# Minibinder variants against type III pantothenate kinase

The target is type III pantothenate kinase from Bacteroidota.

Target sequence: MKKLIIDIGNTFSKIAIYDGNSLLDLIKIEDIQIKDIASFVKDKDIKAAIISSVVFHPGNINNYLKEKYIYIELTDKTPLPIQNLYATPNSLGKDRLAAAVGAYSLFPKEHVLVIDAGTCIKYDFKNDRNEYFGGAISPGLEMRLKSLNDYTDKLPLCKLKQTNKLIGTTTEESILSGVINGAIAEITGIIEQYKEKFNPLKIILSGGDAIYFDNRLKNSIFAVSNIVLLGLNEILDYNVK

Starting binder sequence: MTPREQLEKYGSVTVPISEMTTEEFRALLDELIRIADDLNYPLYLALEKDEDGNEVLSGVLNYEPKR

Folding the sequences together gives this model.
Amino acid sequence: MKKLIIDIGNTFSKIAIYDGNSLLDLIKIEDIQIKDIASFVKDKDIKAAIISSVVFHPGNINNYLKEKYIYIELTDKTPLPIQNLYATPNSLGKDRLAAAVGAYSLFPKEHVLVIDAGTCIKYDFKNDRNEYFGGAISPGLEMRLKSLNDYTDKLPLCKLKQTNKLIGTTTEESILSGVINGAIAEITGIIEQYKEKFNPLKIILSGGDAIYFDNRLKNSIFAVSNIVLLGLNEILDYNVK
Amino acid sequence: MTPREQLEKYGSVTVPISEMTTEEFRALLDELIRIADDLNYPLYLALEKDEDGNEVLSGVLNYEPKR
Repeated sequence: MKKLIIDIGNTFSKIAIYDGNSLLDLIKIEDIQIKDIASFVKDKDIKAAIISSVVFHPGNINNYLKEKYIYIELTDKTPLPIQNLYATPNSLGKDRLAAAVGAYSLFPKEHVLVIDAGTCIKYDFKNDRNEYFGGAISPGLEMRLKSLNDYTDKLPLCKLKQTNKLIGTTTEESILSGVINGAIAEITGIIEQYKEKFNPLKIILSGGDAIYFDNRLKNSIFAVSNIVLLGLNEILDYNVK
Repeated sequence: MTPREQLEKYGSVTVPISEMTTEEFRALLDELIRIADDLNYPLYLALEKDEDGNEVLSGVLNYEPKR
């Protein structure tokens, strides 16, 4: 059964087609419209669709999907294959919830830490009873770069790029070292704290900035390009039997 | 060539997964992580596609051993 997965984010939206657990096709769009969906699914035998949005404007898209497919909108009321024990579920980002379900899809009944490195670095933990309690949010790499520029008189806005330097010998090198090596140290330290409490621990690394960390960690890592999409696919399967 | 032989010889592994059940896939992941632990290296695993578009699981040992 082919499925349509839509993740509407603050900057970009993703539209994907899954068959079982296999990602068949994916596009990334800044301003998603019905015509984009219709073009993408043309001549595809789509049976069901799920949408998740961090913005509140999918109304016409919602109605379009309802008319054509077995349809789920992800809300805090949507039945899930994990137990959501976040203390304030209404305020939980749907992307974080989907990532936890993605962890379940790969490693049910295991301790899993998801690290999703994008606009923010997000940590989300699912235990071995498939219970989700939350995690942590810290600034992403570009946000750290921008904050140094925004909150000082003299520090420039550096472009994000790889660095192998611990000791920056220029202002740019110092900024890149602090931002990138600092984030690596943060991630490493957080992983070690989880491993002390939850053993064995599976670690999933996802997000557009994952490339700055994937060869810099001393832990075995499972990389998932689109942990949120995988989670949405699992939620759809759970609700459409 | 077995996944252990690939990791030992090349420091990397590629396993076709398109015909696998979820249970077989999880067992493969656990096996690869265990092999990497035996070799004392962190393992980077990723889902990729081969030249024909078929899903594969690839793994690469980090070239620094665990400390």

All structures and binding changes described here are computational predictions, not laboratory measurements.

## Y41T

Tyr41, in a binder loop, only grazes the target's Ser220. Could Y41T give the binder a tighter hold?

No, the predicted hold stays similar, and the parent sequence is unchanged. Thr41 makes no lasting contact with the target, so the aromatic ring seems to contribute little.

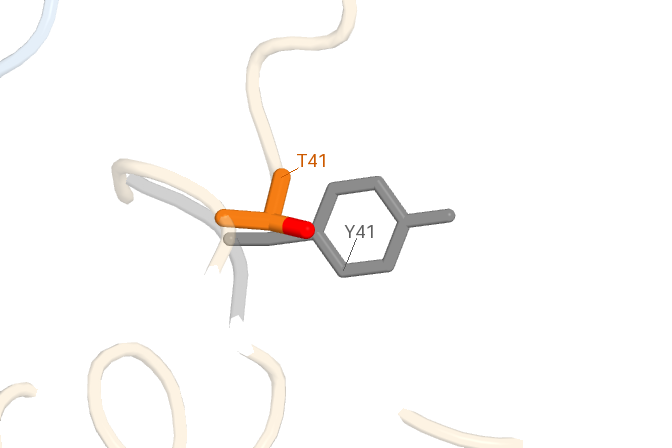
Close-up of Y41T, with the old side chain gray and the new one orange; target residues, blue in other close-ups, are too distant to appear. The close-ups each come from a single predicted structure, whose polar contacts are dashed; the text counts only contacts that most of the models share.

## P16R

Pro16, in the binder's first strand, has no regular contact with the target. Is P16R worth making?

Not for binding: no change is expected, and Pro16 stays. Arginine does not engage the target either, probably because this position lies too far away.

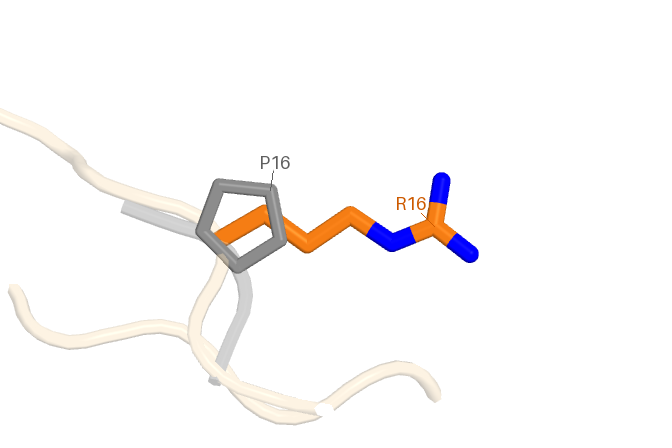
Close-up of P16R, with no target residue near enough to show.

## L43I

The backbone of Leu43, in the binder's second strand, hydrogen-bonds to the target's Ser220 and to the backbone of its Ile221. What is the net effect of L43I on binding?

A net gain is predicted, and the mutation joins the parent sequence. Ile43 makes the same hydrogen bonds, so the contacts do not explain the gain. Beta-branched residues favor strands, and isoleucine may steady this one for pairing with the target.

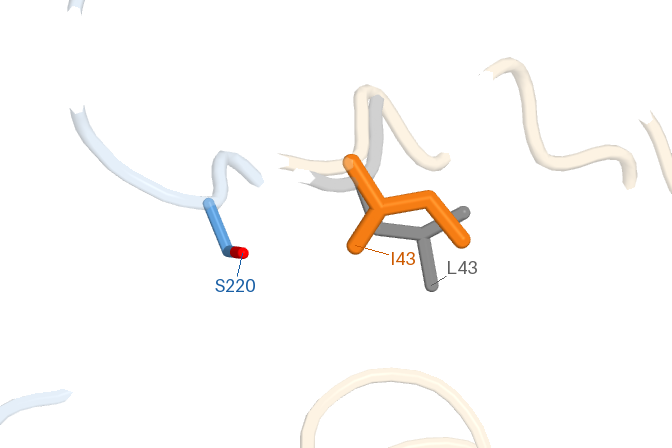
L43I beside the target's Ser220.

## L57K

Leu57, in the binder's third strand, rests against the target's Phe222. What is L57K likely to do to binding?

It is predicted to diminish binding greatly, so Leu57 stays. The variant cannot be placed reliably on the target, leaving its contacts unknown. A charged amine is probably a poor substitute for a hydrocarbon side chain at this nonpolar site.

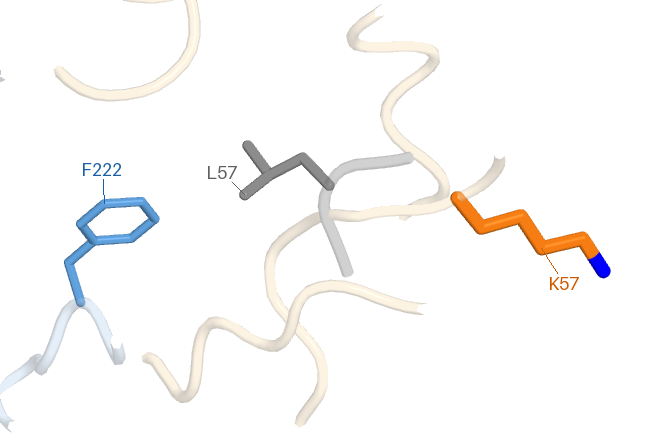
L57K overlaid on the parent's pose, with the target's Phe222.

## T22Q

Thr22, in the binder's second helix, brushes the target's Asn21. How does the T22Q variant bind compared with the parent sequence?

It is predicted to bind more tightly and becomes the parent sequence. Gln22 hydrogen-bonds to the target's Asn21, and the longer reach of its amide may account for the gain. Nearby, the binder's Arg26 trades a hydrogen bond to the backbone of the target's Leu106 for packing against that residue.

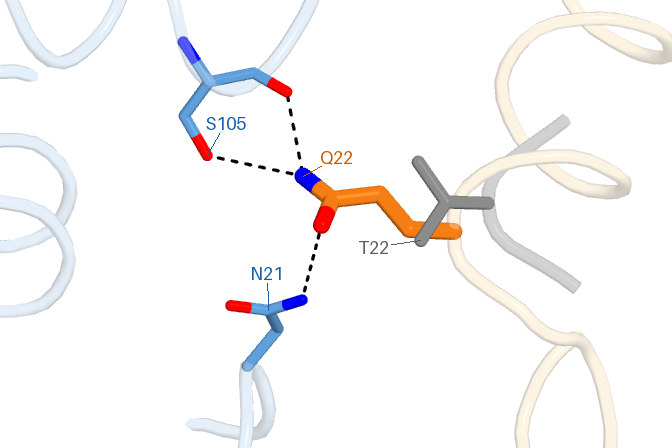
T22Q with the target's Asn21 and Ser105.

## P42A

Pro42, in the loop just before the binder's second strand, lies against the target's Lys218 and Asn219. Does P42A weaken or strengthen the association?

It greatly strengthens the predicted association and is carried forward. Ala42 touches the same residues, while the binder's Arg26 returns from packing against the target's Leu106 to hydrogen-bonding with its backbone. These contacts hardly explain so large a gain. Removing proline's ring may let the adjoining strand settle better against the target.

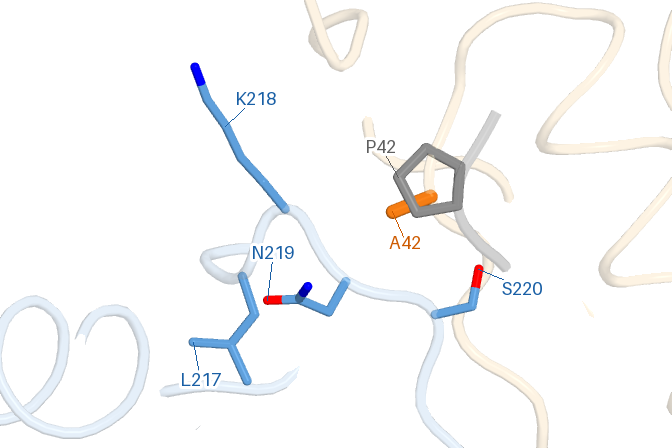
P42A with the target's Leu217, Lys218, Asn219 and Ser220.

## I33L

Ile33, in the binder's second helix, nestles against the target's Lys202 and Ser220. Could I33L tighten the binder's hold?

No, a looser hold is predicted, and Ile33 stays. Leu33 still meets the target's Lys202 but loses Ser220. Both side chains are nonpolar and equal in size, which suggests that the position of the branch matters to the fit.

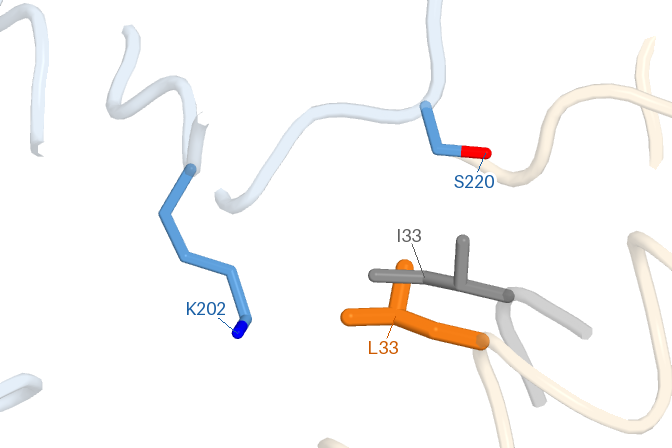
I33L with the target's Lys202 and Ser220.

## A46Y/Y63K

Ala46, in the binder's second strand, skims the target's Phe222 and Ala223. Tyr63, in a binder loop, just reaches the target's Asn215. Is A46Y/Y63K worth making?

Probably, yes. A gain in binding is predicted, and both mutations enter the parent sequence. Tyr46 touches the same residues just as lightly, and Lys63 has no persistent target contact. The contacts leave the gain unexplained, and neither mutation can be credited alone.

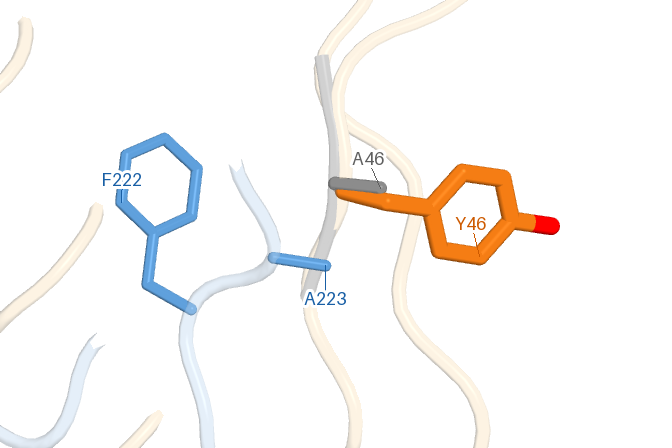
A46Y with the target's Phe222 and Ala223.

## R26V

Arg26, in the binder's second helix, hydrogen-bonds to the backbone of the target's Leu106 and leans on its Pro108. What net effect does R26V have on binding?

No net effect is predicted, so Arg26 stays. Val26 packs against the target's Phe107, and the binder's Gln22 gains hydrogen bonds to the target backbone at Ser105 and Leu106. Meanwhile, the binder's Ile33 loses its packing against the target's Lys202. The gains and losses may roughly cancel.

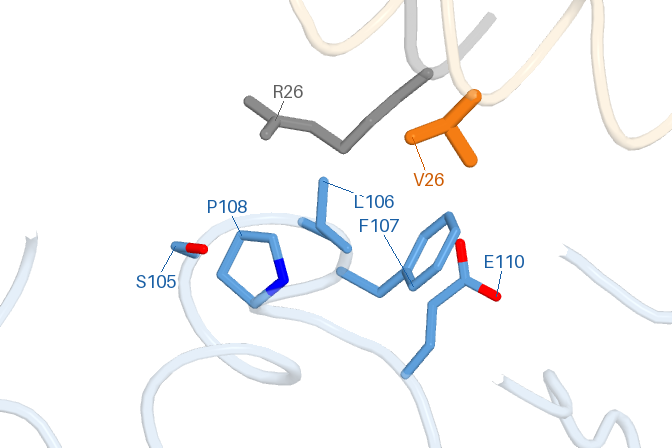
R26V with the target's Ser105, Leu106, Phe107, Pro108 and Glu110.

## L45Y

Leu45, in the binder's second strand, pairs backbone to backbone with the target's Ile221 and Ala223 and presses against its Phe222. What is L45Y likely to do to binding?

It is expected to diminish binding sharply and is set aside. Tyr45 keeps those contacts and adds packing against the target's Ile221, so no missing contact accounts for the drop. A bulky ring with a polar hydroxyl may fit this nonpolar site poorly.

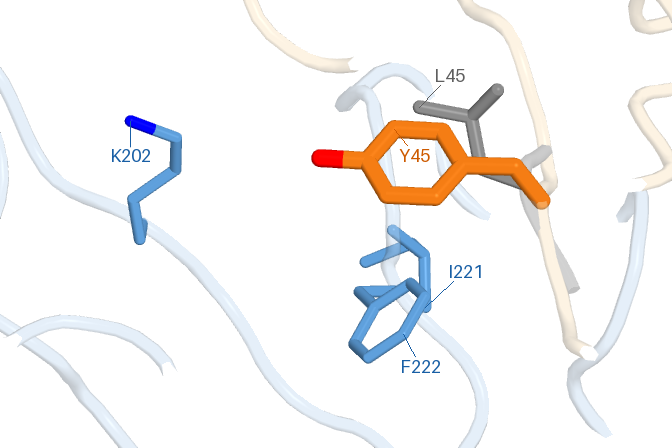
L45Y with the target's Lys202, Ile221 and Phe222.

## L45E

L45E puts glutamate in place of the binder's Leu45, which lies along the target strand from Ile221 to Ala223. How does this variant bind compared with the parent sequence?

It is predicted to bind far more weakly, and Leu45 stays. No dependable arrangement of the complex emerges. A likely cause is the cost of stripping water from a carboxylate to seat it against the target's Phe222.

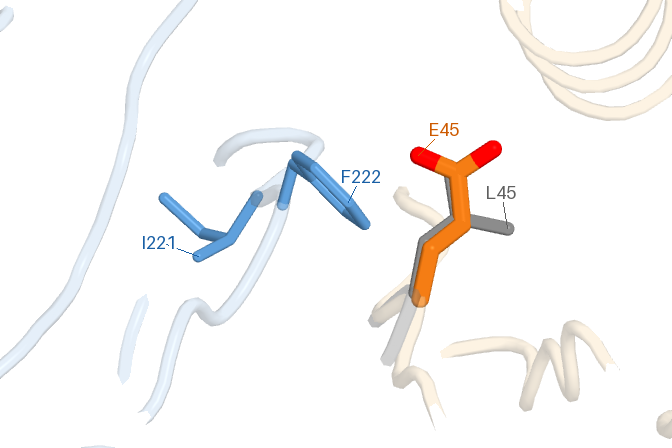
L45E overlaid on the parent's pose, with the target's Ile221 and Phe222.

## I33Q

I33Q introduces an amide where the binder's Ile33 meets the target's Lys202 and Ser220. Does it weaken or strengthen the association?

It weakens the computed association severely and is not kept. Gln33 touches the target's Ser220 but loses Lys202, although the binder's Gln22 gains a hydrogen bond to the target backbone at Ser105. A flexible polar side chain probably cannot match isoleucine's compact packing against lysine's hydrocarbon stem.

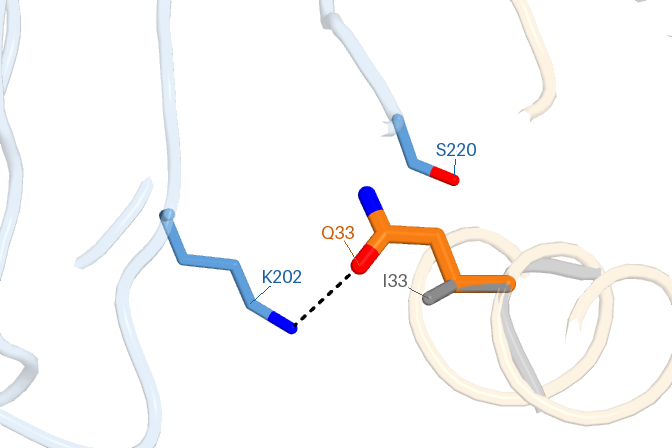
I33Q with the target's Lys202 and Ser220.

## R26F

The binder's Arg26 reaches a target loop, hydrogen-bonding to the Leu106 backbone and touching Pro108. Could R26F give a tighter hold?

No, the modelled hold is much looser, and Arg26 stays. Phe26 lies against the target's Leu106, Phe107 and Pro108 but lacks the hydrogen bond. Valine lacks it too and is tolerated, so the likelier problem is fitting a large, rigid ring against this loop.

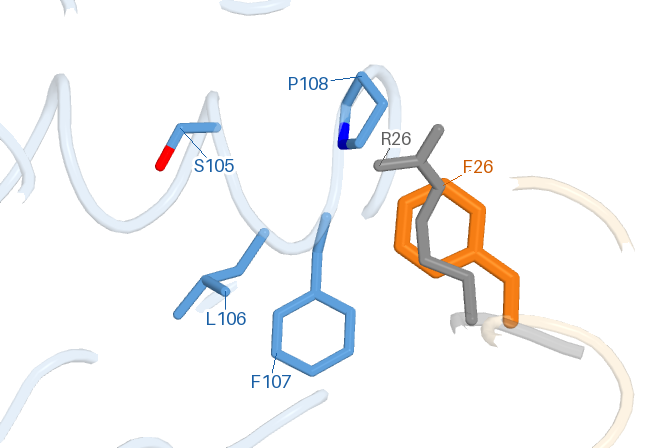
R26F with the target's Ser105, Leu106, Phe107 and Pro108.

## N62Q

Asn62, in a binder loop, hydrogen-bonds to the backbone of the target's Leu217. Is N62Q worthwhile?

Not for binding, which is expected to stay about the same, so Asn62 remains. Gln62 keeps that bond, adds another to the backbone of the target's Asp214 and rests against its Asn215. The extra contacts may merely offset the cost of ordering a longer side chain.

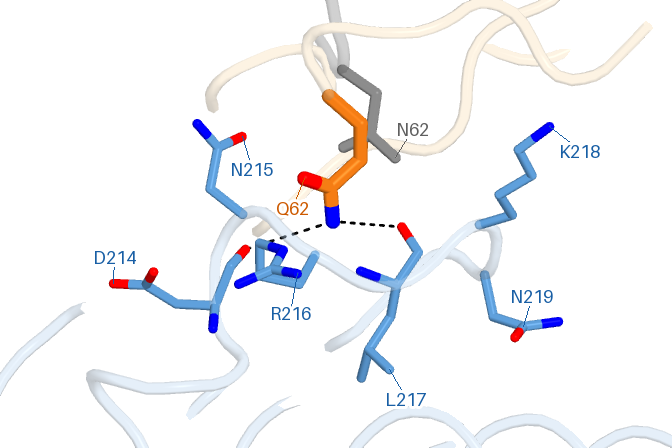
N62Q with the target residues from Asp214 to Asn219.

## L45F

The binder's Leu45 packs against the target's Phe222, between backbone bonds to its Ile221 and Ala223. What is the net effect of L45F on binding?

A net loss is predicted, and Leu45 stays. Phe45 keeps these contacts, but others shift. The binder's Arg26 swaps its bond to the target's Leu106 for a salt bridge with Glu110. The binder's Tyr44 gains a hydrogen bond to the target backbone at Phe213, and the binder's Tyr46 replaces it against the target's Ala223. The larger ring may nudge the interface out of place. Tyrosine and glutamate fare worse, suggesting that polarity carries its own penalty.

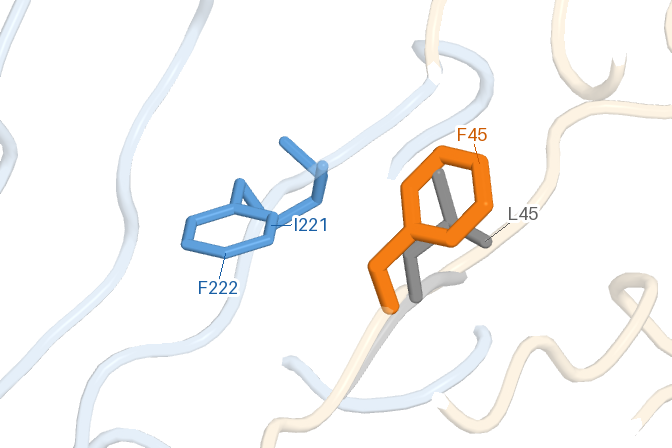
L45F with the target's Ile221 and Phe222.

## I33D

I33D places a negative charge where the binder's Ile33 touches the target's Lys202 and Ser220. What is it likely to do to binding?

It is predicted to diminish binding greatly, and Ile33 stays. Asp33 forms a salt bridge with the target's Lys202 but loses the original packing. Together with the leucine and glutamine variants, this suggests that a well-shaped nonpolar contact matters more here than charge pairing.

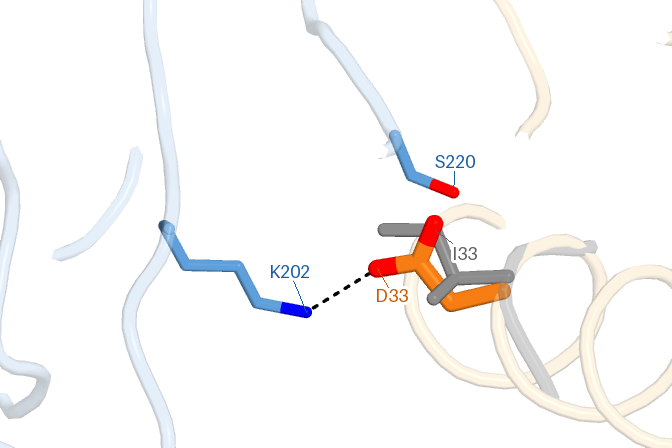
I33D with the target's Lys202 and Ser220.

## What this target wants from a binder

The best design overall carries T22Q/P42A/L43I/A46Y/Y63K. It is predicted to bind far better than the start, with a confidently modelled interface.

Final binder sequence: MTPREQLEKYGSVTVPISEMTQEEFRALLDELIRIADDLNYAIYLYLEKDEDGNEVLSGVLNKEPKR

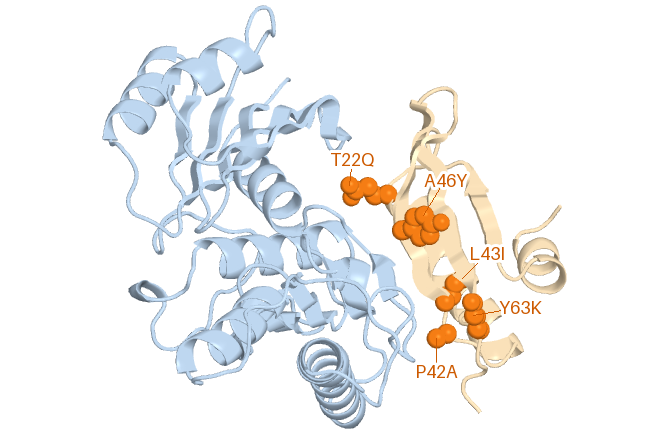
The final complex, with the target pale blue, the binder pale orange and the side chains that differ from the start as orange spheres.

The predictions favor a binder strand that pairs with the target backbone at Ile221 and Ala223 through binder positions 43 and 45. Isoleucine is preferred at 43 and leucine at 45, with alanine rather than proline at 42. The target's Phe222 appears to want nonpolar neighbors, supplied by the binder's Phe25, Leu29, Leu45 and Leu47, and leucine is also worth keeping at binder position 57.

On the binder's second helix, the predictions favor glutamine at 22, arginine or valine at 26, and isoleucine at 33 against the target's Lys202, which also forms a salt bridge with the binder's Asp30. Either amide serves at binder position 62, and A46Y/Y63K is supported only as a pair.

The predictions argue against lysine at binder position 57, aromatic rings or glutamate at 45, phenylalanine at 26, and leucine, glutamine or aspartate at 33, even where the mutation brings new contacts.